The target was TnpV, a bacterial protein, although the sequence used may represent just one domain of it. The site was a largely helical surface with a short adjoining loop, where aromatic and aliphatic side chains lay alongside charged ones. The binder was a 119-residue nanobody, numbered sequentially along its chain. None of these binders was made or assayed, so all structures and binding effects are predictions.

Target sequence: MNRYGRQAETMWKQACPGRYAALEDPEAFFTGLGKLAMEMVLDLEVKIAGPDVPGEAYLEKVGRLNAARNQAEEVARAEILAPPETEEPDEEDEDPGDPGSNLLAWINRHEHQSSQEDELD

Starting nanobody: QVQLVESGGGLVQAGGSLRLSCAASGYTSDIRYTGWYRQAPGKERELVAGILPRTDITYYADSVKGRFTISRDNAKNTVYLQMNSLKPEDTAVYYCAAFDISEDPGFYWGQGTQVTVSS

Predicted structure:
Amino acid sequence: MNRYGRQAETMWKQACPGRYAALEDPEAFFTGLGKLAMEMVLDLEVKIAGPDVPGEAYLEKVGRLNAARNQAEEVARAEILAPPETEEPDEEDEDPGDPGSNLLAWINRHEHQSSQEDELD
Amino acid sequence: QVQLVESGGGLVQAGGSLRLSCAASGYTSDIRYTGWYRQAPGKERELVAGILPRTDITYYADSVKGRFTISRDNAKNTVYLQMNSLKPEDTAVYYCAAFDISEDPGFYWGQGTQVTVSS
């Protein structure tokens, strides 16, 4: 399971534990989601980055490519990784559980492990 | 429980065209992804094209870019694969897959449709 799959599993456990518990094979499910997300991000980051910019400095190019990847990852997270919005809460908890901030922190913690985790398929 | 039915496969000469259809039925209130995959004898199943219905973002395998087009008809819950400039290498069983996140979240697969491209 790659980092996108683990990220999705964490979001599902937190946001919709009932639906998570109902999954027949969670490992296969999140492995499949992670693989789909990786394929999507690789294609989208190329589209978003666009062609090389004439006269662009090295650091400007790195910044543009990183921004394109971040945008591609936001699309994958929103469209396929995120759990259902309609999950019934288990209680009246107001917990703001900032998914955006938590997600970014989680991505940072796991980003350097993504190649190792991809092998655990 | 999403049910997917592919149609439009068949035998065609190299350089010809086919249009595959994938009709989704059953409880399909939140499909987040639909894609076409193919499997040739002795090979692993591979992605051909995918579409995100909420944004209409599409993506393609390099081997089919410029020749194949994925599209959808929201009113019919149907996704299409227009295949042009077909090559013998495109011969495979083509599968439709969908990711539905509603009542029973999961990946759902059709039965497949044979595409055979003769030289």

In the starting model, the binder's CDR3 residues F99, P105 and F107 covered a hydrophobic patch formed by the target's W12, F29, L33 and L36. CDR2 lay against target M40 and V75, while the binder's R54 and K65 formed salt bridges with target E79 and D43, respectively. Each candidate was built on the best design so far, called the baseline, and compared with it.

## Candidate 1: R32V

The CDR1 replacement R32V was predicted to weaken binding greatly. The arginine had only grazed target A78, E79, I80 and A82, yet with valine the binder could not be placed reliably. Such light contacts hardly explained the loss, though a long, positive side chain may have suited the surroundings of acidic E79. The starting design remained the baseline.

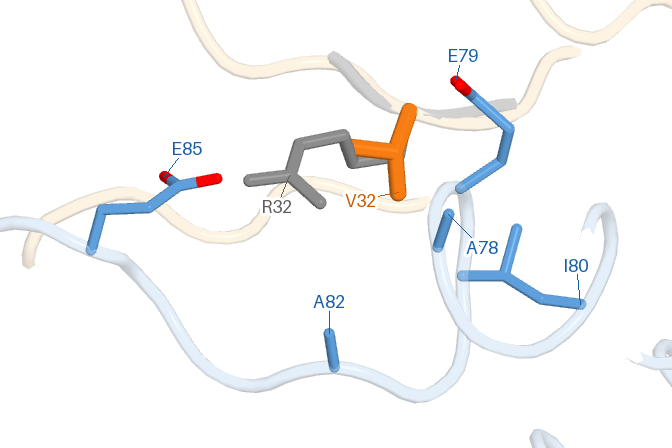
R32V laid onto the earlier pose near target A78, E79, I80 and A82, with the old side chain gray, the new one orange and target residues blue. Each close-up shows one of several predicted models, with close polar atoms joined by dashes; the discussion ignores those that don't recur across predictions.

## Candidate 2: R32F

R32F came out far behind in the prediction and was dropped. Phenylalanine offered more bulk than valine beside target A78 to A82, but again no trustworthy pose emerged. Size alone was therefore probably not what the arginine supplied.

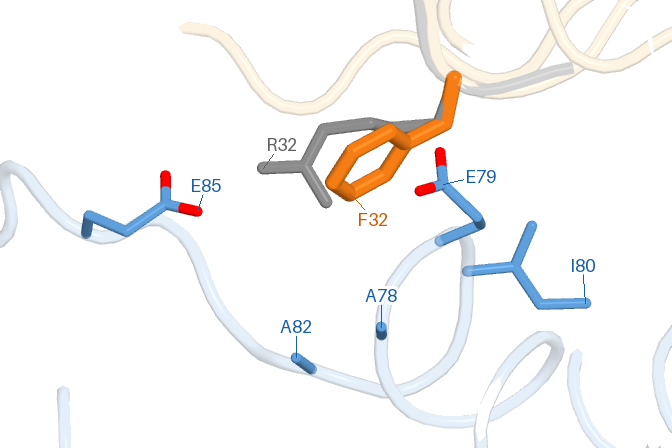
R32F laid onto the earlier pose beside target A78, E79, I80 and A82.

## Candidate 3: P105F

In CDR3, P105F was predicted to be very harmful. Proline had rested against target W12 and F29, and its replacement left the docking uncertain. An aromatic ring suited those neighbors in principle, but proline's compact shape and backbone restraint may have mattered more. The baseline kept P105.

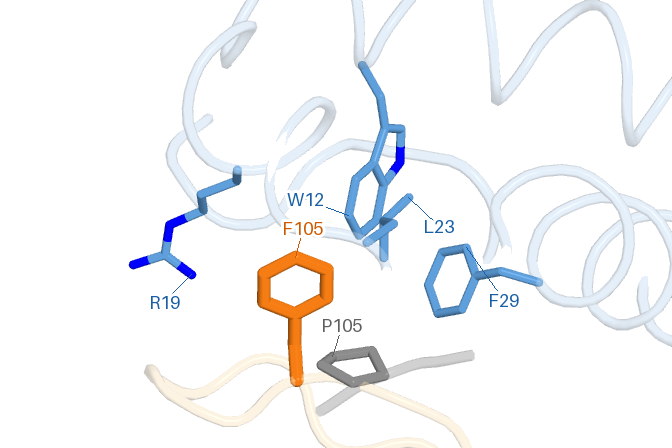
P105F with target W12, R19, L23 and F29.

## Candidate 4: D30S and S102G

Together, D30S and S102G were predicted to strengthen binding. Position 30 in CDR1 had no persistent target contact with either side chain. In CDR3, G102 preserved the serine's backbone hydrogen bond to target R19. The binder shifted, bringing its Y59 against target E39. Glycine may have let the loop settle, or removing an aspartate may have helped near an acidic target, but the effects could not be separated. Both replacements entered the baseline.

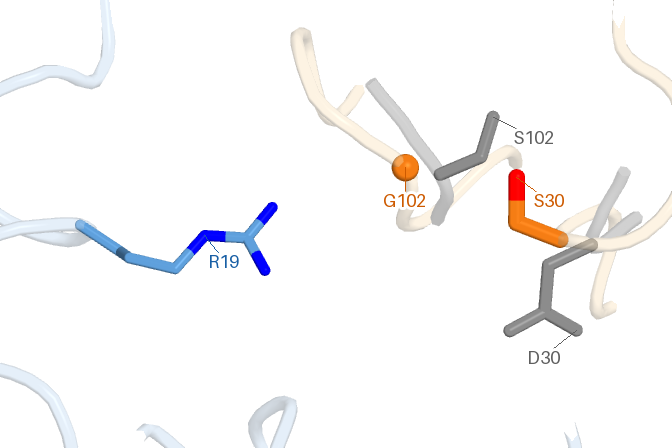
S102G and D30S with target R19, the old binder laid onto the new pose.

## Candidate 5: Y27N and F99W

The combination of Y27N and F99W was far inferior by the score. Position 27 in CDR1 made no lasting contact before or after. W99 retained the phenylalanine's contacts with target F29 and L33 and also reached W12. The extra contact did not explain the decline; an awkward fit for the larger ring or a disturbed CDR1 could have been responsible. Neither replacement was kept.

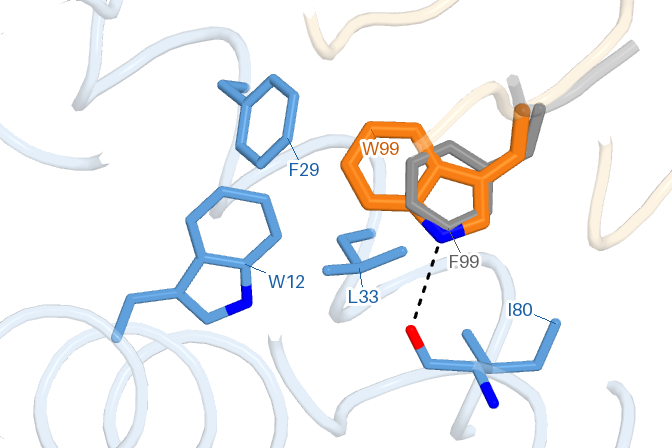
F99W among target W12, F29, L33 and I80.

## Candidate 6: Y27W and G106A

Pairing Y27W with G106A was predicted to weaken binding. W27 had no regular contact with the target, and A106 in CDR3 only brushed target F29, as glycine had. However, the binder's I101 lost a backbone hydrogen bond to target R19 that was present in the baseline. The added methyl group may have altered the loop, although neither replacement was tried alone. The pair was discarded.

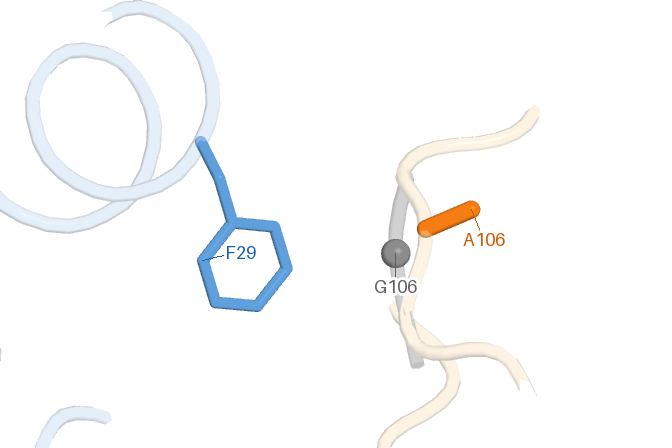
G106A beside target F29.

## Candidate 7: S29D

S29D was predicted to be harmless, with no clear benefit. Neither serine nor aspartate at this CDR1 position engaged the target consistently, which probably explained why the added charge mattered so little. The baseline retained serine.

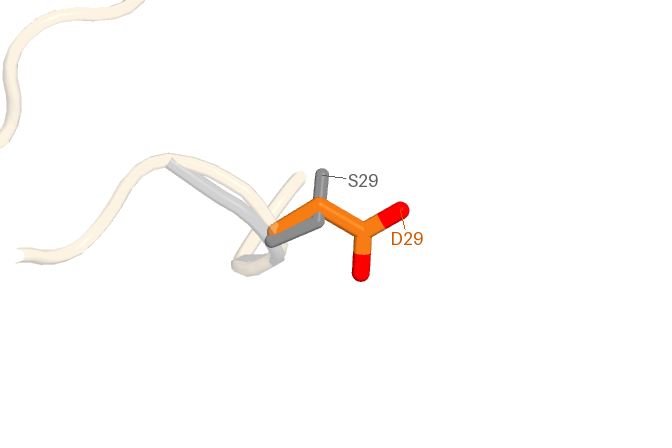
S29D with the old binder laid onto the new pose and no target residue close enough to draw.

## Candidate 8: T58N and F99W

With T58N and F99W, the candidate fell far behind in the prediction. N58 in CDR2 kept the backbone hydrogen bond to target K47. W99 added target I80 to its contacts with F29 and L33, but the binder's I101 lost its backbone bond to target R19. Tryptophan at 99 had now appeared in two large setbacks with different partners, suggesting, without proving, that it was too bulky. The baseline stood.

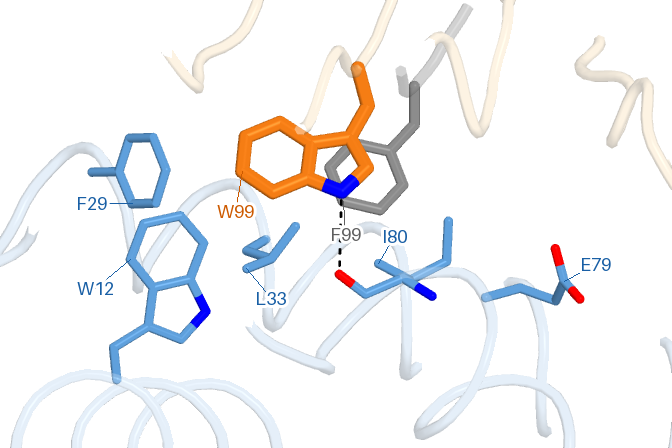
F99W with target W12, F29, L33, E79 and I80.

## Candidate 9: R32E and F107R

R32E combined with F107R was predicted to weaken binding severely, and no dependable pose was found. The first replacement reversed a charge near target E79. The second put a charge where a CDR3 phenylalanine had covered target G32, L33 and L36. Both were chemically unpromising, but replacing R32 alone had already disrupted docking, so the share due to F107R was unknown. Both were rejected.

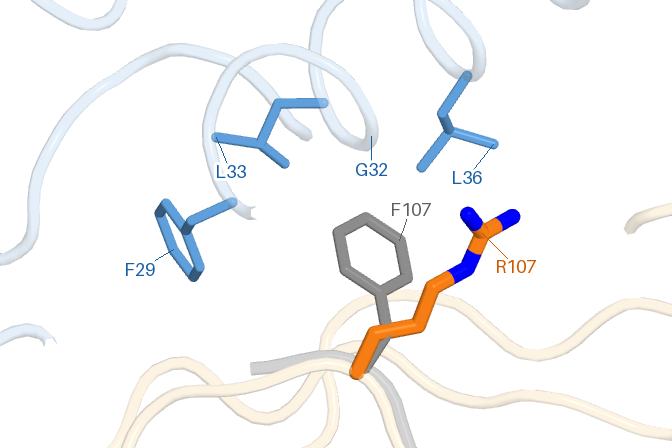
F107R laid onto the earlier pose against target F29, G32, L33 and L36.

## Candidate 10: G102L

By the score, G102L was inferior to the baseline. The binder moved, and position 102 exchanged its backbone hydrogen bond to target R19 for a hydrophobic contact with target P84. Since serine and glycine had both supported that bond, a small residue seemed to suit this part of CDR3. Glycine stayed.

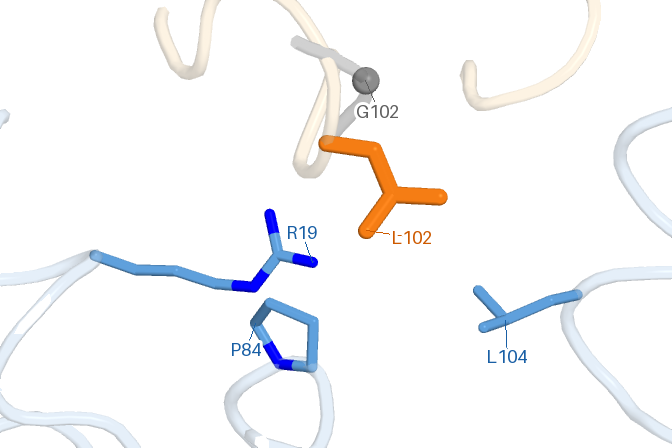
G102L near target R19 and P84, the old binder laid onto the new pose.

## Candidate 11: Y33F

The CDR1 replacement Y33F was predicted to strengthen binding greatly. Phenylalanine lay against target L36 just as tyrosine had, but the pose adjusted and the binder's Y59 gained a hydrogen bond to target E39. Removing the hydroxyl plausibly spared the cost of burying a polar group against a hydrophobic surface. This candidate became the baseline.

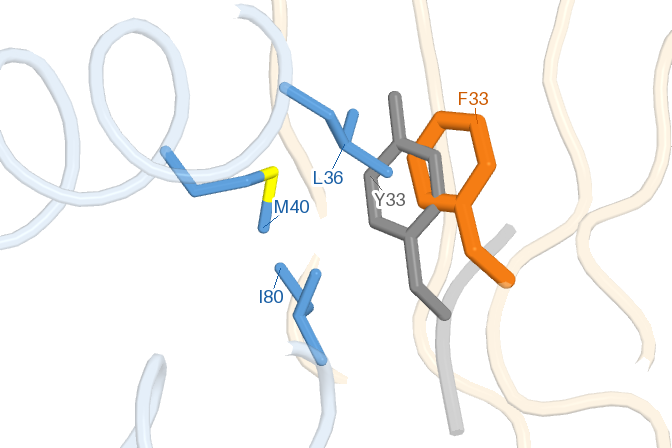
Y33F with target L36, M40 and I80.

## Candidate 12: T55S

T55S in CDR2 came out about level in the prediction. Threonine had leaned on target E79, whereas serine scarcely reached it. As the binder shifted, its R54 also lost both the salt bridge and the close contact with E79, along with a hydrogen bond to the target's A78 backbone. The contacts did not explain why these losses cost so little. T55 was retained.

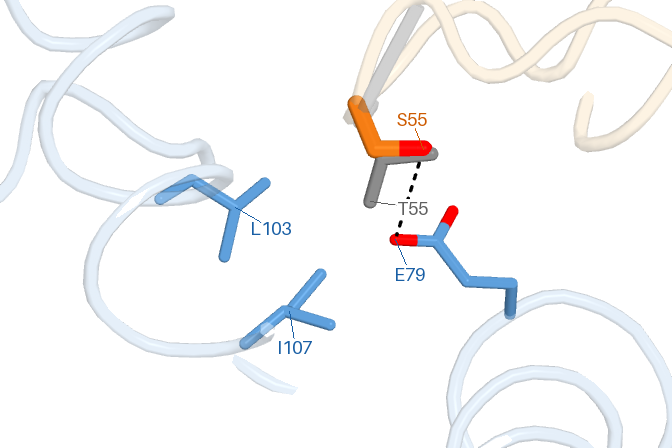
T55S near target E79, the old binder laid onto the new pose.

## Candidate 13: F33W and F99Y

Introducing F33W and F99Y together was predicted to be harmful. W33 still met target L36, Y99 still met target F29 and L33, and both now touched target I80. In the shifted pose, the binder's I101 gained contact with target P83, while its T55 left target E79. Two enlarged rings may have crowded the same region, but neither could be blamed individually. The baseline was unchanged.

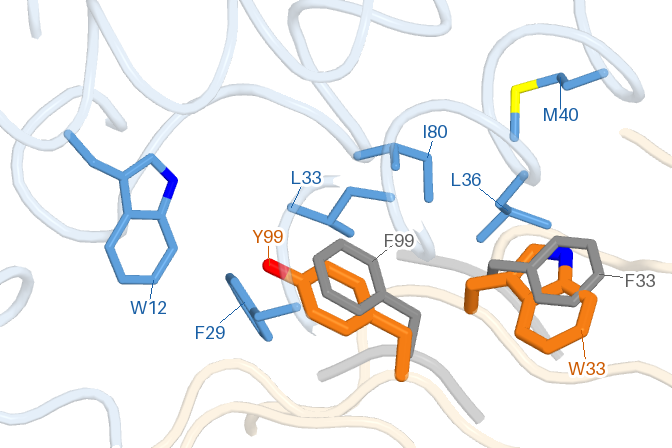
F99Y and F33W with target F29, L33, L36 and I80.

## Candidate 14: R54K

Although it preserved the charge, R54K in CDR2 was predicted to weaken binding. Arginine had lain against target E79, formed a salt bridge with it and hydrogen-bonded to the A78 backbone; lysine merely skimmed E79. The binder moved, and its R32 gained hydrogen bonds to the backbone of target A82 and P83, evidently without compensating. Arginine's reach and branched hydrogen-bonding group probably fitted better, and it was kept.

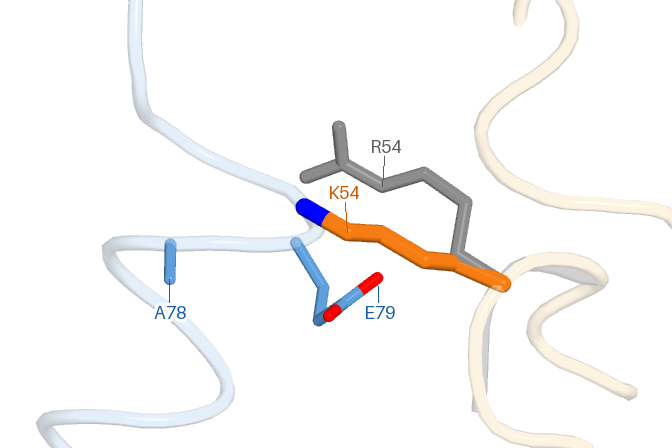
R54K beside target A78 and E79.

## Candidate 15: F99Y and I101Y

The CDR3 pair F99Y and I101Y came out ahead in the prediction. Y99 kept its contacts with target F29 and L33, hydrogen-bonded to their backbone and extended to L36. Isoleucine at 101 had touched target W12 and P84; tyrosine added F29 and I80, with a hydrogen bond to the I80 backbone and another from its own backbone to target R19.

The pose shifted too. The binder's P105 traded target F29 for A22, its L52 left target I80, and its R54 lay less closely against E79. The tyrosines seemed suited to a hydrophobic patch with accessible backbone groups, though their contributions were not isolated. Both joined the baseline.

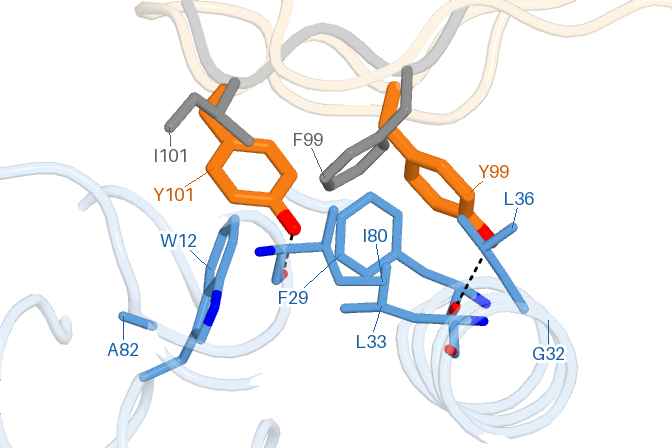
I101Y and F99Y among target W12, F29, L33, L36 and I80.

## Candidate 16: T58D and Y101D

T58D with Y101D proved inferior by the score. D58 kept its backbone bond to target K47 and added a salt bridge. D101 still contacted target W12, P84 and R19 but lost F29 and I80, including the hydrogen bond to I80. As the binder moved, its Y99 lost target L36 and the bond to L33, while its R32 gained bonds to the target's A78 and E79 backbone. Putting a charge in place of a ring in the hydrophobic patch probably outweighed the gains. Neither replacement was adopted.

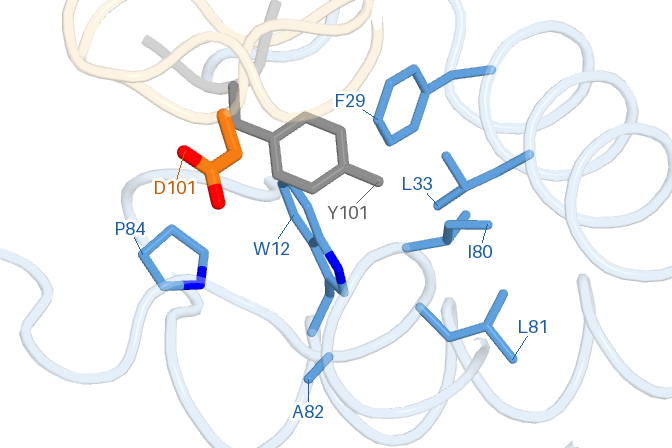
Y101D with target W12, F29, I80 and P84.

## Candidate 17: F33R and Y99H

F33R and Y99H together were predicted to be very harmful. R33 touched target I80 as well as L36, but brought a charge to a nonpolar surface. H99 stayed against target F29 and L33 while losing L36 and the tyrosine's hydrogen bonds. In the altered pose, the binder's Y59 gave up target E39 for L36. Either replacement could have driven the decline, and the baseline kept neither.

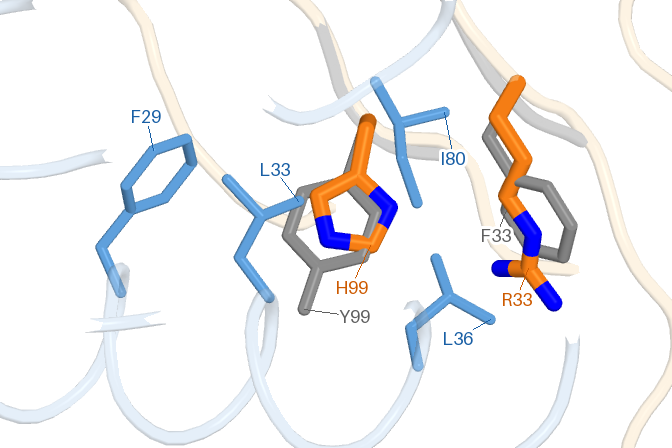
Y99H and F33R with target F29, L33, L36 and I80, the old binder laid onto the new pose.

## What the predictions favored

The best design was candidate 15, carrying D30S, Y33F, F99Y, I101Y and S102G. It was predicted to bind much more strongly than the starting nanobody, and its interface was modelled with confidence.

Final nanobody: QVQLVESGGGLVQAGGSLRLSCAASGYTSSIRFTGWYRQAPGKERELVAGILPRTDITYYADSVKGRFTISRDNAKNTVYLQMNSLKPEDTAVYYCAAYDYGEDPGFYWGQGTQVTVSS

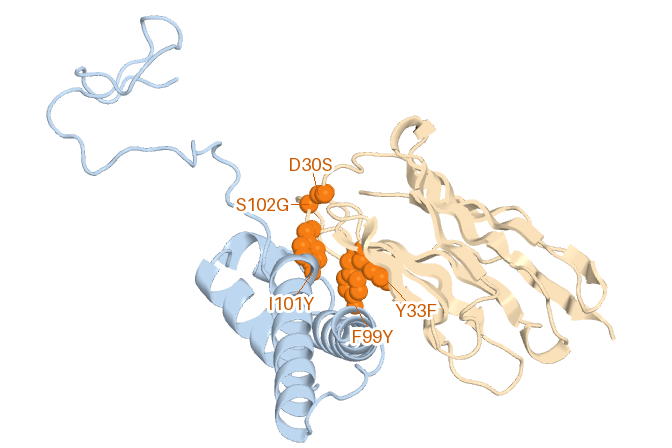
The final complex, with the target pale blue, the binder pale orange and side chains that differ from the start as orange spheres.

The predictions favored aromatic coverage of the target's W12, F29, L33, L36 and I80. On the binder, that meant phenylalanine at 33, the clearest single gain, and the tyrosine pair at 99 and 101, which also hydrogen-bonded to the target backbone. Around them, proline suited 105, and a small residue suited 102 near target R19.

At the polar margin, the binder's R54 and T55 met target E79, Y59 bonded to E39, K65 paired with D43, and the T58 backbone held K47. Arginine was preferred at 54, and also at 32 despite its light contacts.

The predictions argued against hydrophobic replacements for R32 and against bulk at 102 or 105. Less directly, since the evidence came from paired replacements, they disfavored tryptophan at 33 or 99 and charged side chains at 33, 101 or 107, facing the target's hydrophobic patch.